# Mutating a helical minibinder against a TPR protein

The target was a tetratricopeptide TPR_1 repeat-containing protein from Bacteroidota, or possibly one domain of it.

Target sequence: MNRLEKLHEFLNAEPNDPFLKYALATEYLRINNHQEALKFYLDLVKNHEDYVGTYYHLGKLYEALGEKEKALATYEKGIDVARKIKDQHALSELLGVYNNLQDELYD

The starting minibinder, 87 residues long: SQEEEDEAQNAEDDRKIARAQAEASRQLREVRELRRRVAASGGSASPSLLAALLRALRALRRAERRVYILKQWAEQHRREHRERRRQ

Backbone model:
């Protein structure tokens, strides 16, 4: 059974597990299926807003797709979440990518 | 350097796995304790005790699954590192 099949099997057994949705998005990115990766990241934003790991990767995916304004908004939301849950590692990482992208857009 | 980035990724992978393994061990200990309490009840365990056991079993399964997935990611990362070194 390939990784995608196993991950979908796990998610069917635990459909509300944000780690499994995140793992599916990661695997779809690895095989360059941006549409499916985006689907799972957007599900995470909608249904698991406090799963802070989403925002860095969704923002990077938006950058890769040329959607820089959406990437900026995504990083901004991630910063708000990281502050709320007091995750300093995530906050530092998100501030870095946010500032770099903002400088690029308003340079 | 690329080698420093690869080593940092491996170290972060190992930390994530160790943390997940510790969580799985904690959940296993909780399951074992709850099983002892159910056994001590002689077939008359309260609904709340049985619900606690079911929640703990589900948590253990989730923790074990997380360890599995993190190990697969670490293995994938090491594979990618080896592929780059063959250039």
């Amino acid at each position: 059974m390939n990784r995608l099949e196993k991950l979908h099997e796990f998610l069917n057994a635990e459909p509300n597990d944000p780690f499994l949705k995140y793992a599916l998005a990661t695997e779809y990115l690895r095989i360059n299926n941006h549409q499916e990766a985006l689907k799972f990241y957007l599900d995470l934003v909608k249904n698991h807003e406090d799963y802070v790991g989403t925002y860095y990767h969704l923002g990077k995916l938006y950058e890769a797709l040329g959607e820089k304004e959406k990437a900026l908004a995504t990083y901004e939301k991630g910063i708000d979440v990281a502050r709320k849950i007091k995750d300093q590692h995530a906050l530092s990482e998100l501030l870095g990518v946010y500032n770099n992208l903002q400088d690029e857009l308003y340079d | 350097s690329q080698e420093e980035e690869d080593e940092a990724q491996n170290a972060e992978d190992d930390r994530k796995i160790a943390r997940a393994q510790a969580e799985a061990s904690r959940q296993l200990r909780e399951v074992r304790e709850l099983r002892r309490r159910v056994a001590a009840s002689g077939g008359s365990a309260s609904p709340s005790l049985l619900a606690a056991l079911l929640r703990a079993l589900r948590a253990l399964r989730r923790a074990e699954r997380r360890v599995y997935i993190l190990k697969q990611w670490a293995e994938q990362h090491r594979r990618e590192h080896r592929e780059r070194r063959r250039q």

The site lay near the target's N-terminus, mostly on helices. It combined the nonpolar and aromatic side chains of L7, F10, F19, Y22 and A23 with polar T26, basic R3, K6 and R30, and the acidic loop residues E14 and D17. The binder faced it with its second helix.

All structures and binding effects here, however plausible, were computed rather than measured. Each variant was made from, and compared with, the best design so far, called the reference.

## Binder arginines near target R3 and E14

R79D reversed the charge of a binder arginine that sat close to the similarly charged target R3. Once it was in the sequence, predicted affinity was about the same. D79 made no lasting contact, which suggested that the repulsion had cost little.

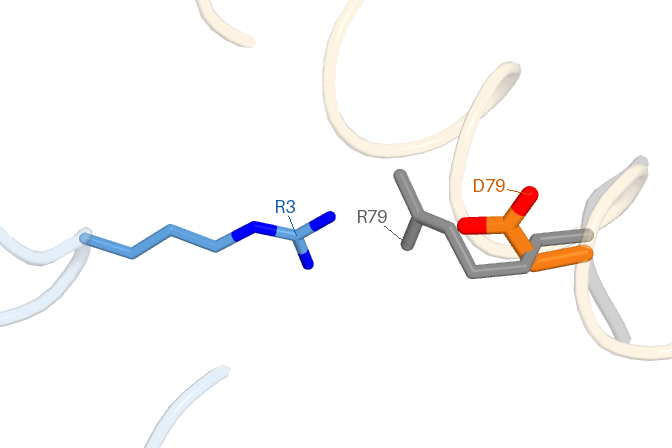
R79D beside target R3, with the old side chain gray, the new one orange and target residues blue. Only one of the repeated predictions is pictured each time, with dashes for its possible hydrogen bonds; some don't hold up in repeat predictions, and the text doesn't count them.

R61L put leucine in place of a second-helix arginine that had no consistent target contact. With this mutation, modelled recognition of the target deteriorated sharply. No reliable bound arrangement emerged. The starting contacts did not explain this, although attraction to nearby target E14 may have mattered.

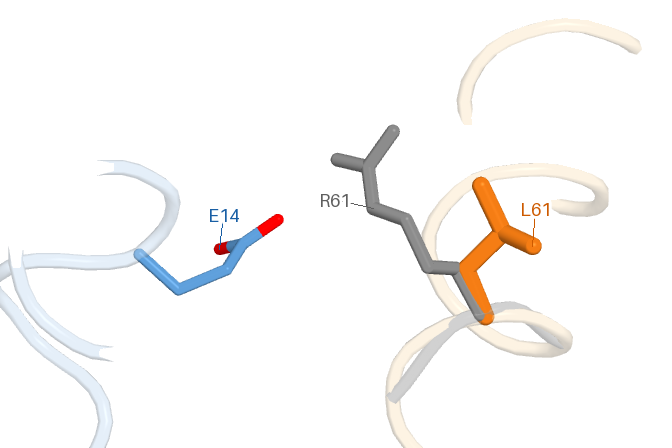
R61L, laid onto the earlier design's pose, with target E14.

## The position facing target F10

R65E placed an acid where the binder's arginine had rested against target F10. It left the predicted hold on the target far looser than that of the reference. The binder could not be placed with confidence, perhaps because a negative charge suited neither the aromatic ring nor neighbouring target E14.

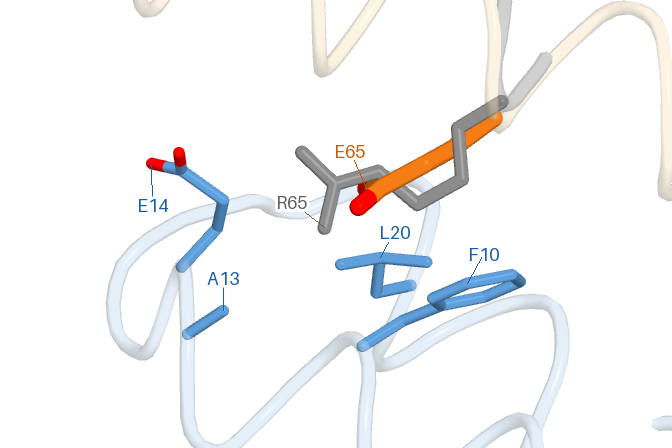
R65E with target F10, A13, E14 and L20.

R65K kept the positive charge at the same contact with target F10. The variant was predicted to lose affinity. Lysine still lay against the ring, so charge alone seemed insufficient, and its flexible chain may have fitted less well.

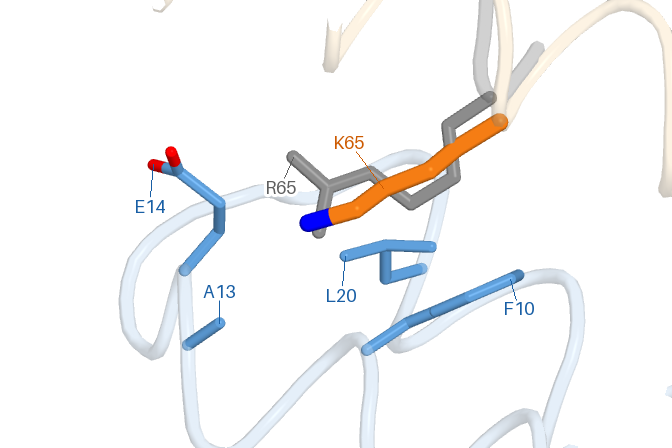
R65K with target F10, A13, E14 and L20.

R65L offered target F10 a nonpolar side chain in place of arginine. Once leucine was present, computed affinity was much lower. The binding geometry became uncertain, suggesting that being hydrophobic was not enough to fit here.

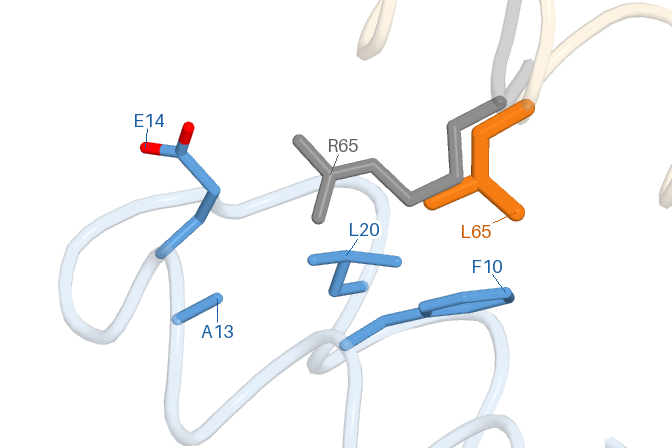
R65L with target F10, A13, E14 and L20.

## The edge at target R3 and R30

Q76G removed a binder side chain that hydrogen-bonded to target R3 and touched both R3 and R30. With this mutation, recognition was expected to continue essentially unaltered. Glycine kept none of those contacts, so they probably contributed little, as is common for polar contacts that compete with water.

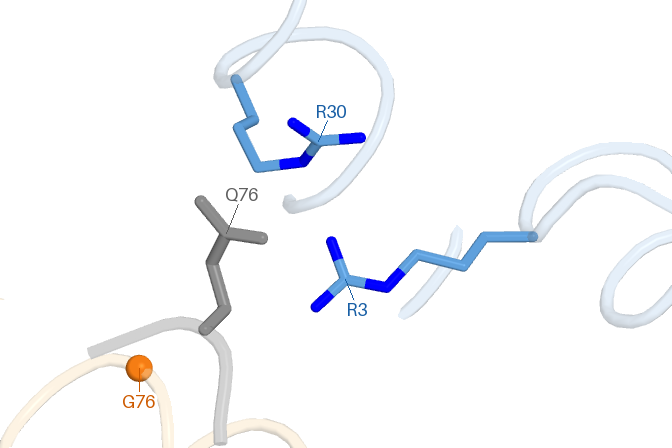
Q76G with target R3 and R30.

R79E replaced the binder arginine near target R3 with glutamate, which reaches further than aspartate. It left the modelled hold about as it was. E79 found no stable partner either, suggesting that charge at this position mattered little.

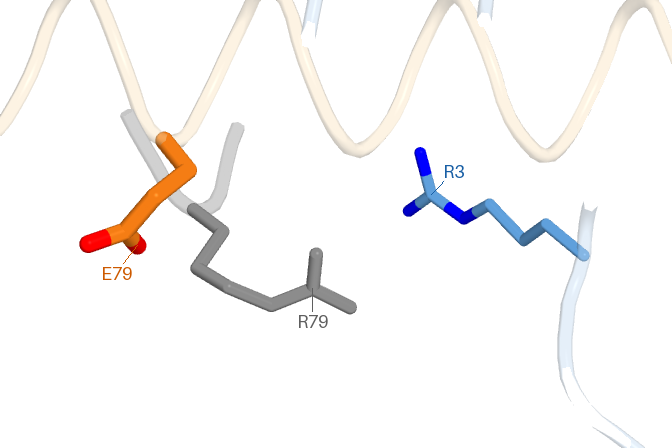
R79E with target R3.

## The surface around target F10 and F19

R66F substituted an aromatic ring for the binder arginine lying against target F19. The variant was predicted to lose a great deal of affinity. It gave no dependable model of the complex. Arginine's flexible stem and charged tip may have suited this spot in a way that a rigid ring could not.

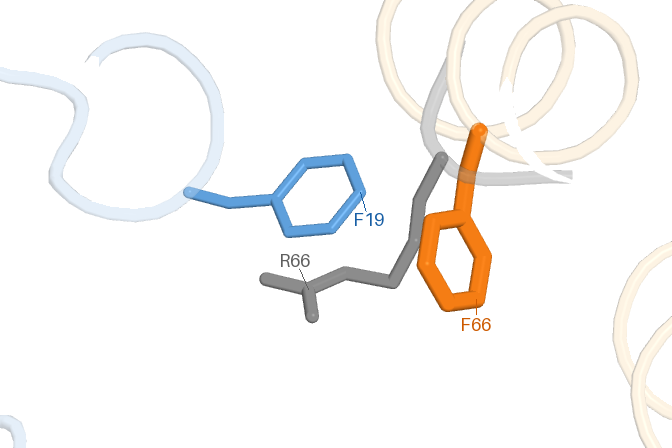
R66F with target F19.

Y68I replaced the binder tyrosine that leaned on target K6 and F10. Once isoleucine was in place, expected affinity was lower. It made no persistent target contact, probably because it lacked the ring's reach and broad face.

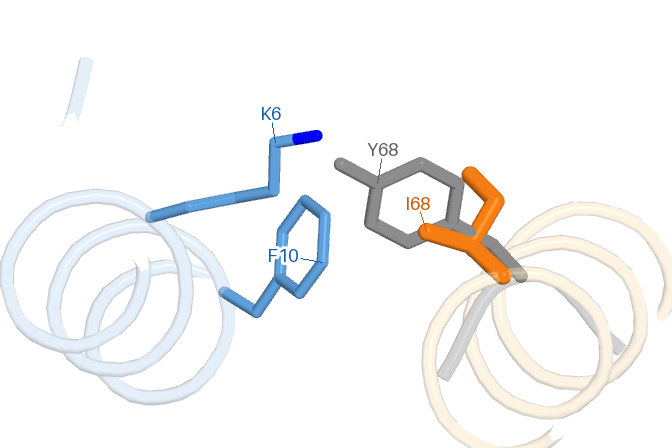
Y68I with target K6 and F10.

W73L shrank the binder tryptophan that spanned target F19, Y22, A23 and T26. With this mutation, predicted recognition deteriorated. The binder's placement became unreliable, plausibly because leucine could not cover so wide a patch.

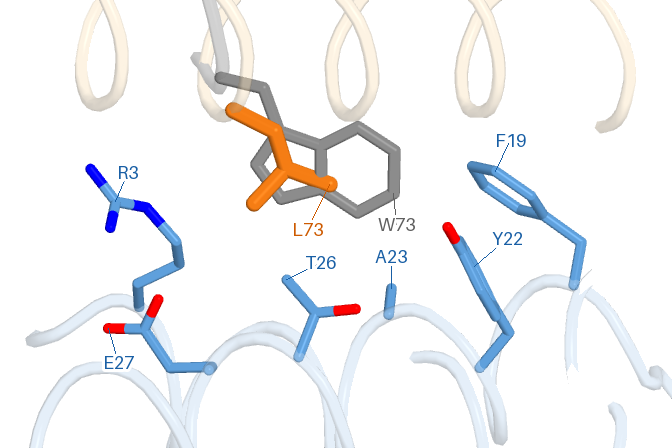
W73L with target R3, F19, Y22, A23, T26 and E27.

R65W exchanged the binder arginine on target F10 for tryptophan. It left the computed hold much looser than that of the reference. No convincing bound position was found, and the double ring may have been too bulky for the space.

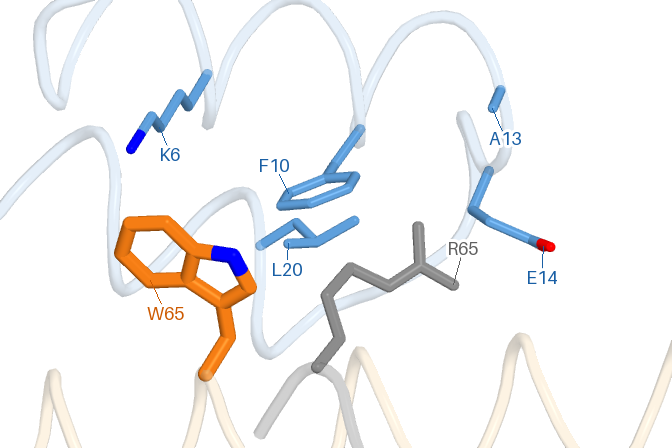
R65W with target K6, F10, A13, E14 and L20.

R65I put isoleucine where that same arginine met target F10. The variant was predicted to gain affinity and became the reference. I65 kept the contact with target F10, while binder I69 lost its own contact with that ring. Isoleucine branches closer to the backbone than its isomer leucine, so their opposite outcomes pointed to shape, although the contacts alone did not explain the gain.

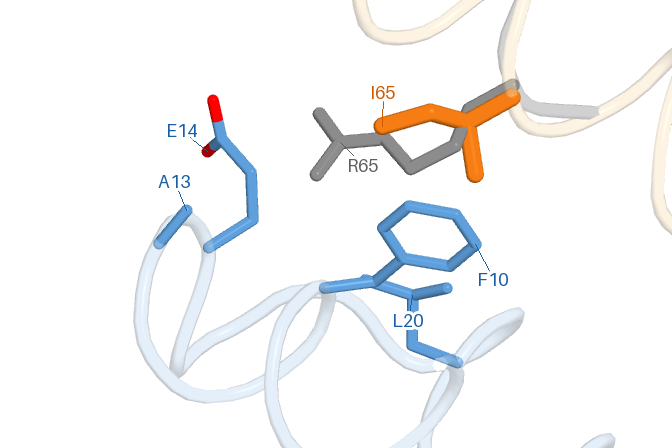
R65I with target F10, A13, E14 and L20.

## Along the second helix

L54A, made with R65I carried forward, trimmed a binder leucine that had no regular contact with the target. Once alanine was there, predicted affinity was essentially unchanged. A54 likewise stayed clear of the target, consistent with a position outside the interface.

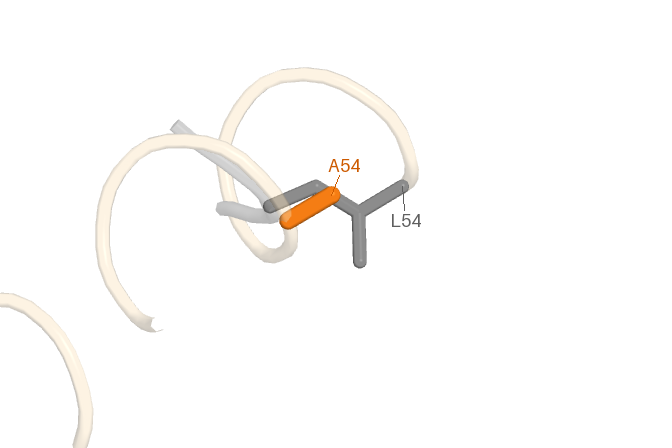
L54A, with no target residue close enough to be drawn.

Q72D introduced an acid where the binder's glutamine only grazed target R3. With this mutation, modelled recognition improved, and R65I+Q72D became the reference. D72 formed a salt bridge with target R3, and binder I69 regained its contact with target F10. The new charge pair was the likely reason. Acids at binder position 79 had formed no such bridge, so placement seemed to matter as much as charge.

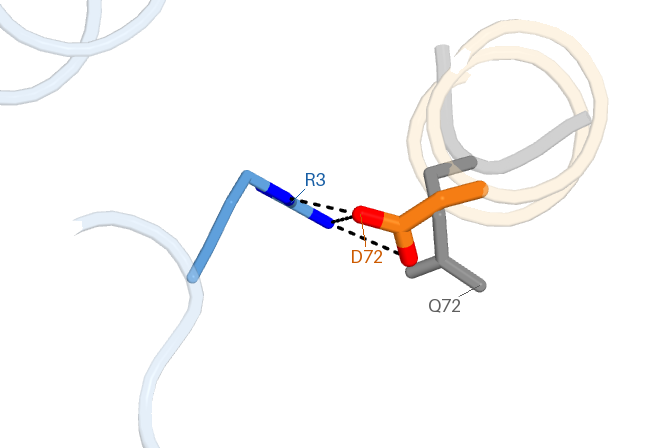
Q72D with target R3.

I69Y enlarged the binder isoleucine nestled among target L7, F10, F19 and A23. It left the predicted hold far looser than that of the reference. The complex could no longer be modelled confidently. Tyrosine probably crowded this nonpolar hollow, which also offered little for a hydroxyl group to pair with.

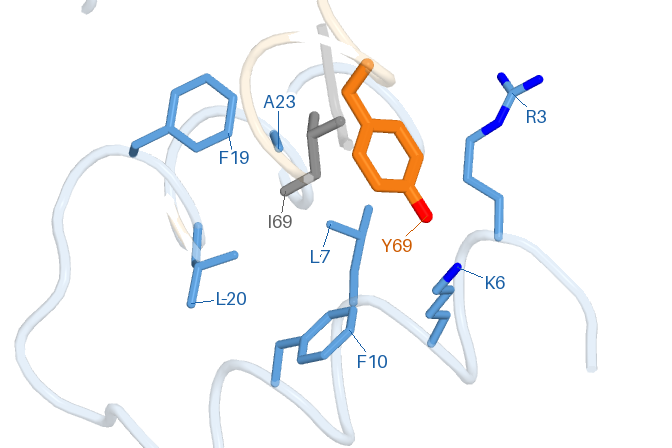
I69Y with target R3, K6, L7, F10, F19, L20 and A23.

## The first helix

R15E reversed the charge of a binder arginine that made no sustained target contact. The variant was expected to keep roughly the affinity of the reference. E15 did not engage the target either, and was presumably too distant for its charge to matter.

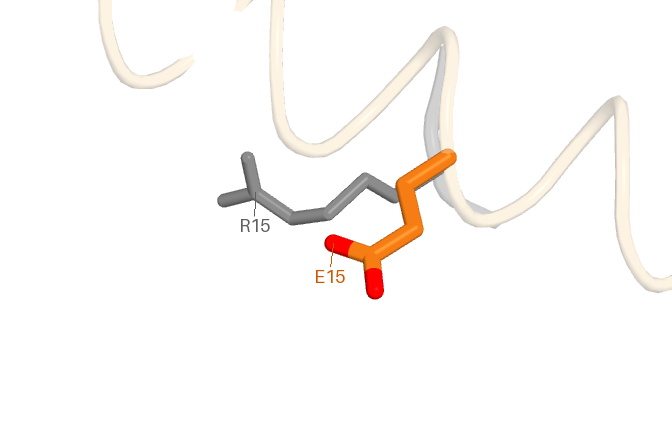
R15E, with no target residue close enough to be drawn.

## The interface as a whole

The best design was R65I+Q72D. It was predicted to bind far better than the starting design, and its interface was modelled with confidence.

Final sequence: SQEEEDEAQNAEDDRKIARAQAEASRQLREVRELRRRVAASGGSASPSLLAALLRALRALRRAEIRVYILKDWAEQHRREHRERRRQ

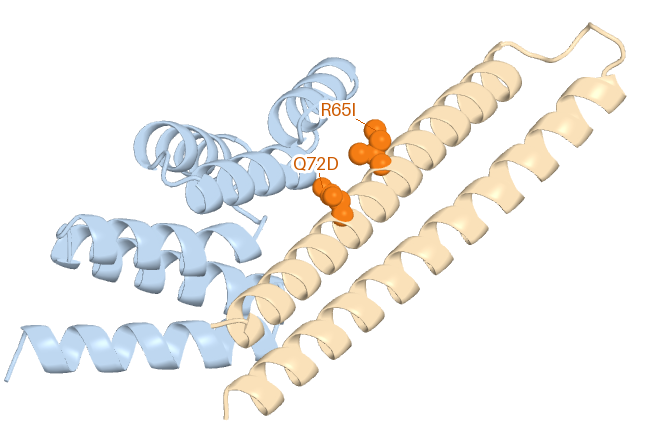
The whole final complex, with the target pale blue, the binder pale orange and the side chains of I65 and D72 as orange spheres.

The predictions favored a helix with closely fitted nonpolar and aromatic side chains at the centre of the site. On the binder, these were isoleucine at 65 against target F10, compact I69 among target L7, F10, F19 and A23, and the broad rings of Y68 and W73. Binder R66 and L70 also lay against target F19, although L70 was never varied.

Around that centre, the predictions favored opposite charges placed close enough to pair. In the final model, binder D72 bridged to target R3, binder R58 and R61 to target E14, and binder R62 to target D17, though R58 and R62 went untested. The mutations tried at binder positions 15, 54, 76 and 79 made little predicted difference.

The changes to avoid, by these predictions, were aromatic bulk at binder positions 65, 66 and 69, smaller aliphatic residues at 68 and 73, and leucine in place of R61. Position 65 appeared especially selective, since glutamate, lysine, leucine and tryptophan all lowered predicted affinity, and only isoleucine raised it.